# Tuning an antibody Fv against a phage terminase small subunit

The target is a phage terminase small subunit from Hyphomicrobiales, possibly one domain of it.

Target sequence: MSAQDQPIQDLLQRRLALVGTISALTARTHKLIQENSGAEMEILRLKLALGRSPADRELLRALEEAEDQAETIRSNQDDCIAEIEAAETALMEIDRLIEGAKGEQS

Starting Fv, with heavy and light chains each numbered sequentially: VH: EVQLVQSGAEVKKPGASVKVSCKASGYTVDIYSIHWVRQAPGQGLEWIGYITPSTGRITYRRKFQGRVTMTADTSTSTVYMELSSLRSEDTAVYYCARNDPPNPRNDFHYWGQGTLVTVSS VL: DVQVTQSPSSLSASVGDRVTITCRSSQSLYLKGLGNYLSWYLHKPGKAPQLLIYEASNRASGVPDRFSGSGSGTDFTLTISSLQPEDFATYYCQQTLKSPFTFGQGTKVEIK

Folding the sequences together gives this model.
Amino acid sequence: MSAQDQPIQDLLQRRLALVGTISALTARTHKLIQENSGAEMEILRLKLALGRSPADRELLRALEEAEDQAETIRSNQDDCIAEIEAAETALMEIDRLIEGAKGEQS
Amino acid sequence: EVQLVQSGAEVKKPGASVKVSCKASGYTVDIYSIHWVRQAPGQGLEWIGYITPSTGRITYRRKFQGRVTMTADTSTSTVYMELSSLRSEDTAVYYCARNDPPNPRNDFHYWGQGTLVTVSS
Amino acid sequence: DVQVTQSPSSLSASVGDRVTITCRSSQSLYLKGLGNYLSWYLHKPGKAPQLLIYEASNRASGVPDRFSGSGSGTDFTLTISSLQPEDFATYYCQQTLKSPFTFGQGTKVEIK
């Protein structure tokens, strides 16, 4: 009898951890979206400056660095989004298992 | 609690392949990236690559490209790393490691116990 | 690739000593609003590495407060304020910003 309560408590604990994970990843994604917008604006600024000075070596180097930084931010953002989607799928499965365990006890 | 349990030590000859397993427990879903890191005798830690089982995303360090294959079996919560065309310098302890999402991605809060792979002629 | 280089490669210290280890990155590890992508690990023979510090300055769960991390951009420091017997180990920094997520060569802290 008490072993059956243990599976529900384990599921609830795992659910709490997933909710925490989704919250943390969502906050991180929000920050990454903000930084991506800033990085894209810097790329635009540099491209406009290069339109006025196309062979400026410092502007060309700065643009390469800015584009690399933007790609790094986008990669981190994509990873966070993928992890959120996976965690939300797992949360739905845990909720299904909790509902099943409650039905067994009824 | 999160645990990563790896397969046992292996002894291989040059030219063979080895497949190391890493079984995750304590959480239902392999939503986290699983990274592989090795340490050869007398050397430091060396990152090999990662797999994200939920998306199938894989990245290998260039020096291992073409020799390493990472796979996942989500039904058993197990990730595998296979290293082919083994050389004596591949002798190392191989670790699997996992990020922890309130922590930044790619910092490794959880580690397997390590698997010694010995490549000897 | 981003390289990280530790200094010193080894040191000898006594229990109670303050120990400082530095890590220098070939590229900035700072992202505005997200911090520095630098982690520190402790590693003892026969055991798995243990995460000590993430994002340059945050202690991982369960890590004693004698461990602290500092620095930004390219220059980072791990400090052990009062070395304990269990702290004799090899320490690694790791950049976590971009693949490949490279480690420093290690710093061995030995008993004097």

All structures and outcomes here are computed predictions, not measurements.

## 1. Heavy Y32P + light F101Y

Heavy Y32 in CDR-H1 hydrogen-bonds to target T21, while light F101 in CDR-L3 has no consistent contact. After these changes, predicted affinity is about level with the starting design, which remains the running best.

Proline loses the hydrogen bond, and light Y101 only grazes target D79. The binder shifts and gives up contacts with target R14 and A87, so the contacts don't explain the tie.

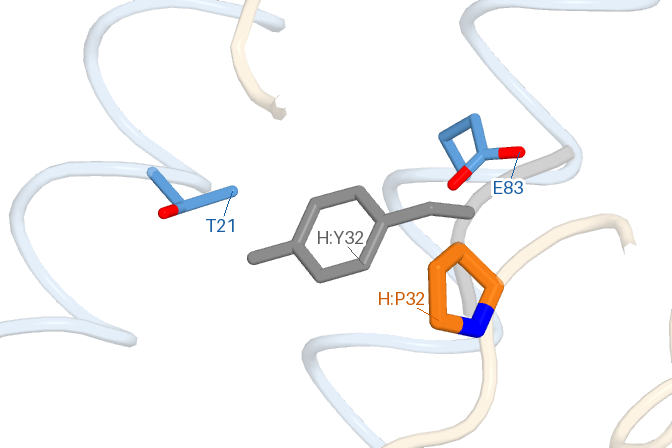
Heavy Y32P near target T21 and E83, with the old side chain gray, the new one orange and target residues blue. In every panel, a dashed line is a polar contact in that particular model; the text follows the consensus of the predictions, so the two can differ.

## 2. Light L34I + E55R

Light L34 in CDR-L1 rests against target R28, K31 and L32, and light E55 in CDR-L2 skims R28. The pair makes the Fv bind worse in the prediction.

No reliable pose emerges. Putting a positive charge in place of a negative one near target R28 could cause repulsion, though isoleucine's branching may also fit poorly.

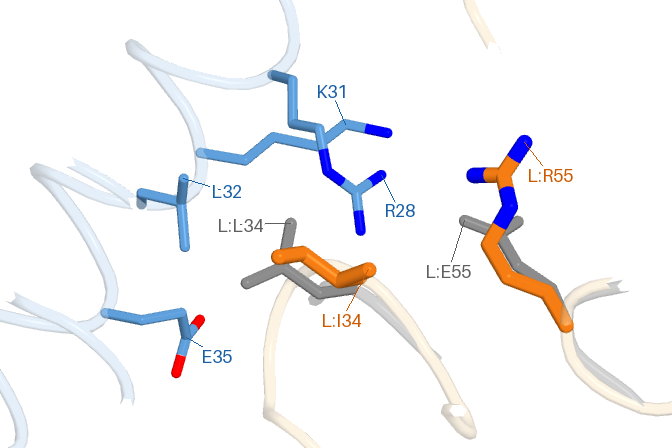
Light L34I + E55R laid onto the earlier pose, beside target R28, K31, L32 and E35.

## 3. Light L97V + K98R

In CDR-L3, light L97 contacts target T72 and light K98 forms a salt bridge with target D68. These changes produce weaker predicted binding.

The mutant cannot be placed confidently. Both swaps preserve chemical character, so side-chain length and shape may matter here.

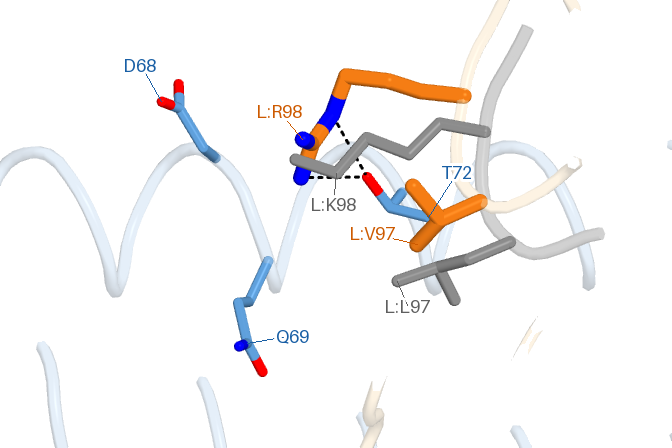
Light L97V + K98R with target D68, Q69 and T72.

## 4. Heavy Y32F + light G33Y

Heavy Y32 hydrogen-bonds to target T21, and light G33 in CDR-L1 only brushes target K31 and E35. After both changes, the binder gains predicted affinity and becomes the running best.

Heavy F32 now packs against target T21. Light Y33 lies along target K31, Q34 and E35, and the backbone of light residues 32 to 34 hydrogen-bonds to E35. Replacing a flexible glycine plausibly steadies the loop while adding surface, but either change could be responsible.

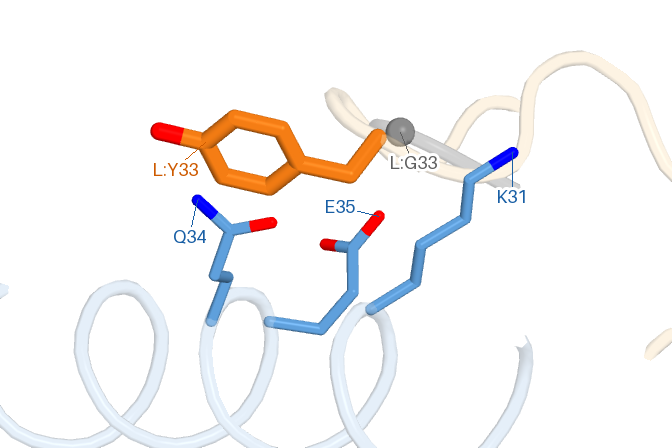
Light G33Y beside target K31, Q34 and E35.

## 5. Heavy I31F + light L34D

Heavy I31 in CDR-H1 sits on target A86 and A87. Light L34 now contacts target K31, L32 and E35. The changes are predicted to make the Fv bind better, and both carry forward.

Light D34 forms a salt bridge with target R28 and keeps the backbone bond to E35. Heavy F31 only grazes target A86, but heavy F32 moves from target T21 onto E83, A86 and A87. Charge pairing, aromatic repacking or both could explain the gain.

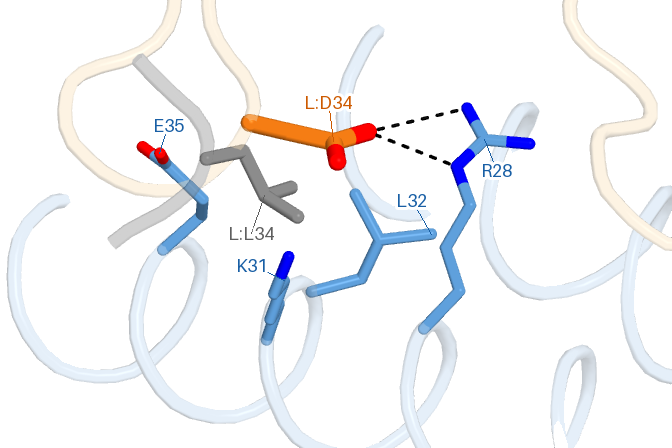
Light L34D among target R28, K31, L32 and E35.

## 6. Heavy T52V + P101V

Heavy T52 in CDR-H2 lightly touches target A82 and E83, as heavy P101 in CDR-H3 does target T21 and L25. The result is weaker modelled binding.

Heavy V101 packs more fully against both partners, but heavy V52 loses steady contact, and neighbors lose packing on target T21, E83 and E85. Proline's rigidity or threonine's hydroxyl may help position these loops.

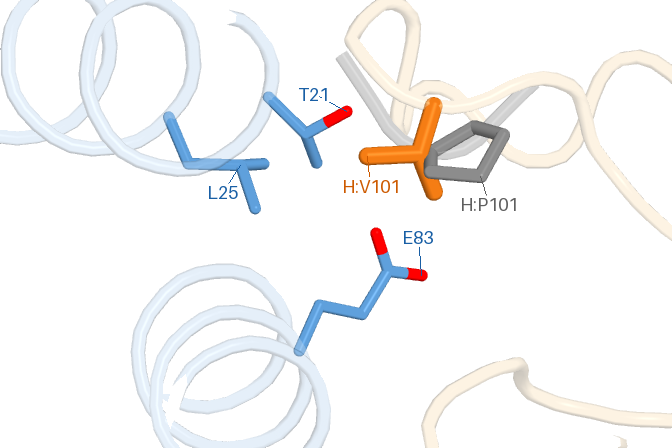
Heavy P101V with target T21, L25 and E83.

## 7. Heavy N99S + heavy P104V + light T96N

In CDR-H3, heavy N99 skims target E83, while heavy P104 contacts target L25 and E83 and makes a backbone hydrogen bond to R28. Light T96 in CDR-L3 has no stable contact. With these changes, predicted affinity rises, and this mutant becomes the running best.

Heavy V104 keeps proline's contacts, heavy S99 has no steady partner, and light N96 brushes target N76. Heavy N106 gains a hydrogen bond to target D79. CDR-H3 may settle more comfortably, though no single change can be credited.

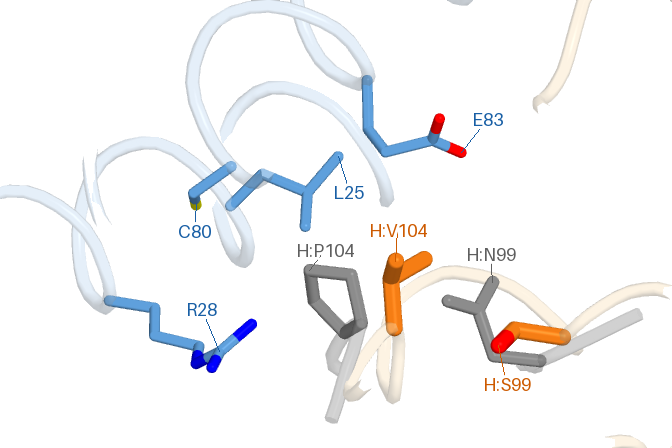
Heavy P104V + N99S near target L25, R28, C80 and E83.

## 8. Heavy Y27D + light K32Y

Heavy Y27 in CDR-H1 lies against target D10, L11 and R14, and light K32 bonds to target E35 through its backbone. The pair is predicted to make the Fv bind far worse.

Heavy D27 loses that patch, and light Y32 hardly reaches target E35. Aspartate probably cannot replace the ring's broad surface and may be repelled by target D10. The lost backbone bond could add to the cost.

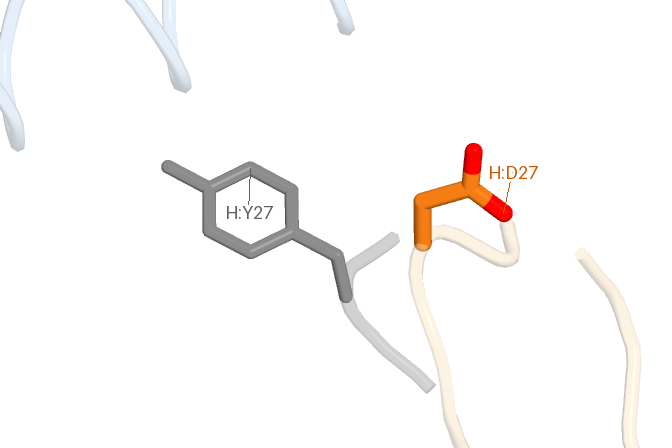
Heavy Y27D with the old binder laid onto the new pose and no target residue close enough to draw.

## 9. Heavy F31H + S33H

Heavy F31 now covers target A86, T89 and A90. Heavy S33 hydrogen-bonds to target E83 through both backbone and side chain. The histidines produce much weaker predicted binding.

The pose moves, and heavy H31 only skims target L18, E83 and A90. Heavy H33 touches target E83 without either bond. Histidine may be too polar for the alanine-rich patch and too bulky to stand in for serine.

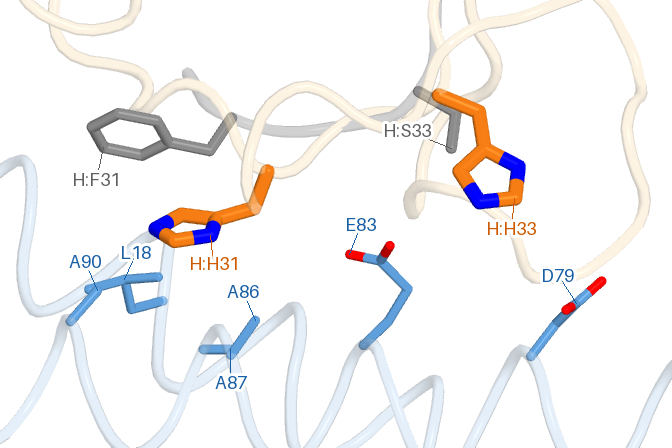
Heavy F31H + S33H near target L18, D79, E83, A86, A87 and A90, with the old binder laid onto the new pose.

## 10. Heavy F32R + light L31F

Heavy F32 nestles against target L18, E83, A86 and A87, and light L31 in CDR-L1 against target E35 and I73. After these changes, expected affinity falls below the running best.

Light F31 keeps the same partners, but heavy R32 merely brushes target T21 and E83, and the binder shifts. Arginine forms no salt bridge with that glutamate and probably suits this largely nonpolar spot poorly.

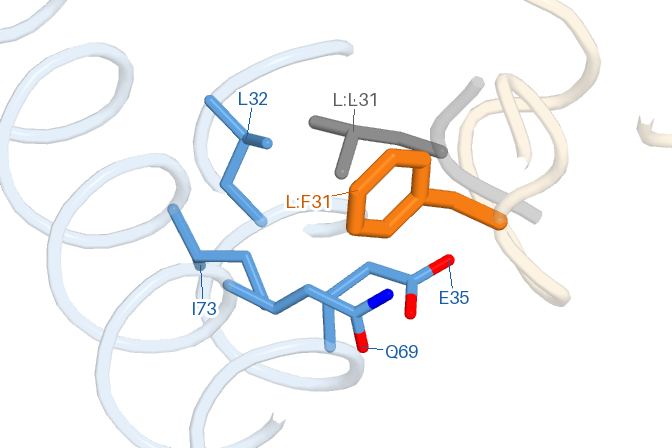
Light L31F beside target L32, E35, Q69 and I73.

## 11. Light L31G + Y37A

Light L31 contacts target E35 and I73, while light Y37 hydrogen-bonds to target R28 and rests on N76. Trimming both makes the Fv bind far worse in the prediction.

There is no dependable pose to inspect. Removing two large side chains likely strips CDR-L1 of packing and a hydrogen bond, and glycine may loosen it further.

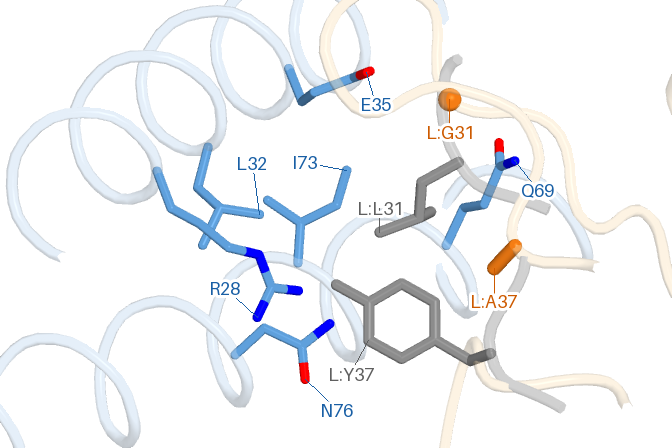
Light L31G + Y37A with target R28, L32, E35, Q69, I73 and N76.

## 12. Heavy P101Y + light D34Y

Heavy P101 sits on target T21. Light D34 pairs with target R28, touches L32 and makes a backbone bond to E35. The tyrosines yield much weaker computed binding.

The mutant's placement is uncertain. Tyrosine cannot preserve the salt bridge, and either ring might crowd the interface.

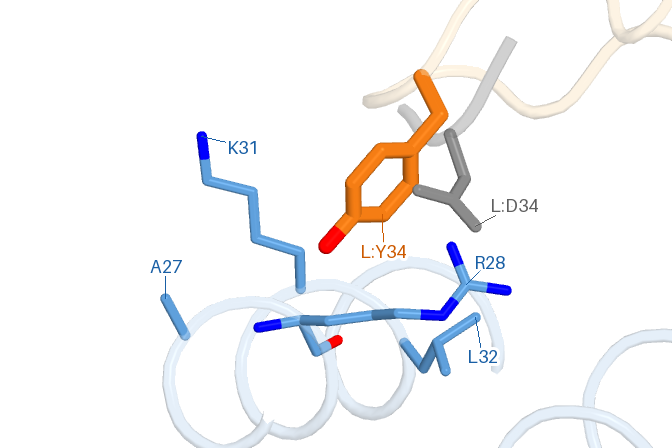
Light D34Y near target A27, R28, K31 and L32.

## 13. Heavy F31I + P101F + P102W

Heavy F31 contacts target A86, T89 and A90. Both CDR-H3 prolines touch target T21, and heavy P102 also reaches target A24. After the three changes, predicted affinity drops sharply.

Heavy I31 turns to target L18, heavy F101 meets target A17 with a backbone bond to T21, and heavy W102 lies on target G20. These contacts apparently cannot replace the earlier packing or the prolines' hold on loop shape.

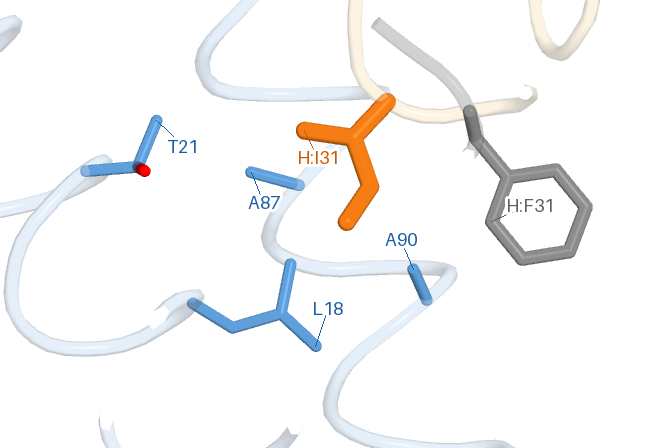
Heavy F31I near target L18, T21, A87 and A90, with the old binder laid onto the new pose.

## 14. Heavy F31M + light K32Y + light D34Y

Heavy F31 covers target A86, T89 and A90. Light K32 and D34 make backbone bonds to target E35, and the aspartate also pairs with target R28. Together, the changes are expected to make the Fv bind far worse.

No trustworthy pose results. Losing the salt bridge is a plausible cause, but although both light changes appeared in earlier large losses, neither was tested alone.

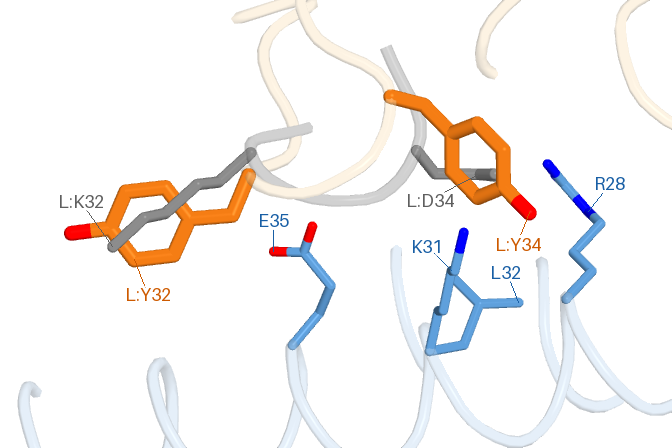
Light D34Y + K32Y with target R28, K31, L32 and E35.

## 15. Heavy T52G + S54A

In CDR-H2, heavy T52 grazes target A82 and E83, while heavy S54 touches target A86 and hydrogen-bonds to its backbone. The smaller residues give weaker predicted binding.

Heavy G52 has no steady contact, and heavy A54 only skims target A86. The binder shifts, taking heavy F32 off target A86 and A87. Serine's hydroxyl may help keep the heavy chain aligned on this helix.

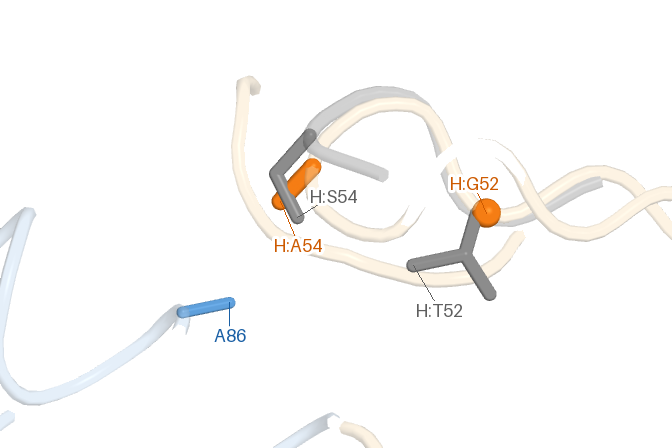
Heavy S54A + T52G near target A86, with the old binder laid onto the new pose.

## 16. Heavy F31L + T52N + S54L

Heavy F31 rests on target A86, T89 and A90, heavy T52 brushes target A82 and E83, and heavy S54 bonds to target A86. After these changes, modelled affinity is lower than that of the running best.

Heavy L31 contacts target L18, heavy N52 hydrogen-bonds to target E83, and heavy L54 covers target A86 and A87. Losing serine's hydrogen bond, along with the one from heavy N106 to target D79, may outweigh these additions.

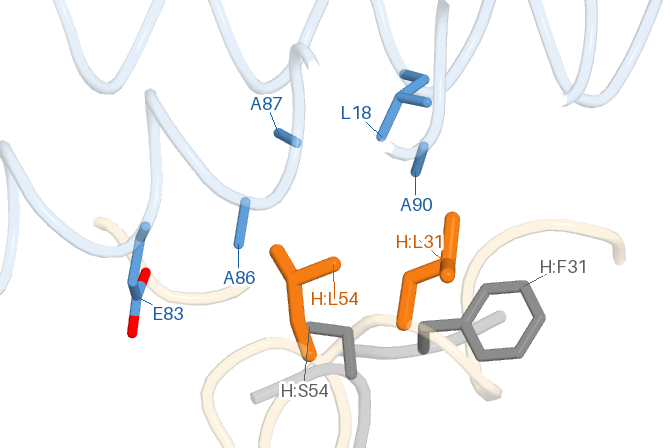
Heavy S54L + F31L near target L18, E83, A86, A87 and A90, with the old binder laid onto the new pose.

## 17. Light Y33R + K98R

Light Y33 lies along target Q34 and E35, and light K98 pairs with target D68. The arginines produce far weaker predicted binding.

Light R33 keeps tyrosine's contacts, while light R98 trades the salt bridge for a hydrogen bond and packing with target T72. The pose shifts, and heavy F31 and F32 lose some packing. Both mutants containing light K98R lose ground, which suggests, without proving, that lysine fits better here.

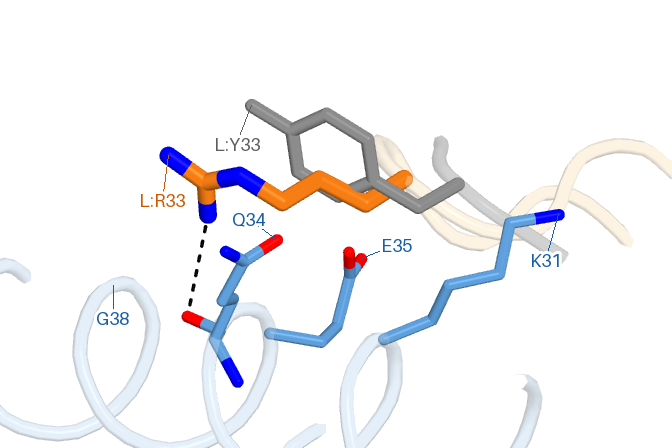
Light Y33R beside target K31, Q34, E35 and G38.

## What this target wants from a binder

The overall best is mutant 7, carrying heavy I31F + Y32F + N99S + P104V and light G33Y + L34D + T96N. It is predicted to bind far better than the start, with moderate confidence in its interface.

Final sequence: VH: EVQLVQSGAEVKKPGASVKVSCKASGYTVDFFSIHWVRQAPGQGLEWIGYITPSTGRITYRRKFQGRVTMTADTSTSTVYMELSSLRSEDTAVYYCARSDPPNVRNDFHYWGQGTLVTVSS VL: DVQVTQSPSSLSASVGDRVTITCRSSQSLYLKYDGNYLSWYLHKPGKAPQLLIYEASNRASGVPDRFSGSGSGTDFTLTISSLQPEDFATYYCQQNLKSPFTFGQGTKVEIK

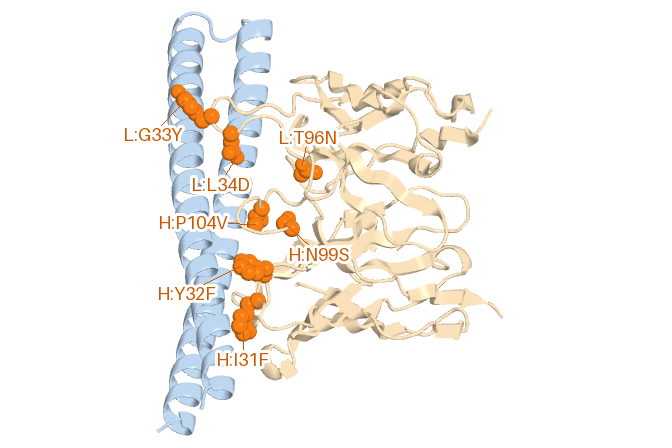
The final complex, with the target pale blue, the binder pale orange and side chains that differ from the start as orange spheres.

On the heavy chain, the predictions favor aromatics on the target's helical surfaces: Y27 against target D10, L11 and R14, and F31 and F32 over the patch around target A86, A87 and A90. They also favor small hydroxyl side chains, with heavy S33 bonding to target E83 and heavy S54 to the backbone of target A86. In CDR-H3 they prefer compact residues, with heavy P101 and P102 on target T21 and heavy V104 on target L25 and E83.

On the light chain, they favor complementary charges: D34 for target R28 and K98 for target D68. Light L31, Y33, Y37 and L97 supply packing, while the CDR-L1 backbone holds target E35.

The predictions argue against charged or more polar replacements for the CDR-H1 aromatics, bulky replacements for the heavy 101 and 102 prolines, trimming light L31 and Y37, and breaking either light-chain salt bridge. Since every mutant combines changes, each of these single-position preferences remains an inference.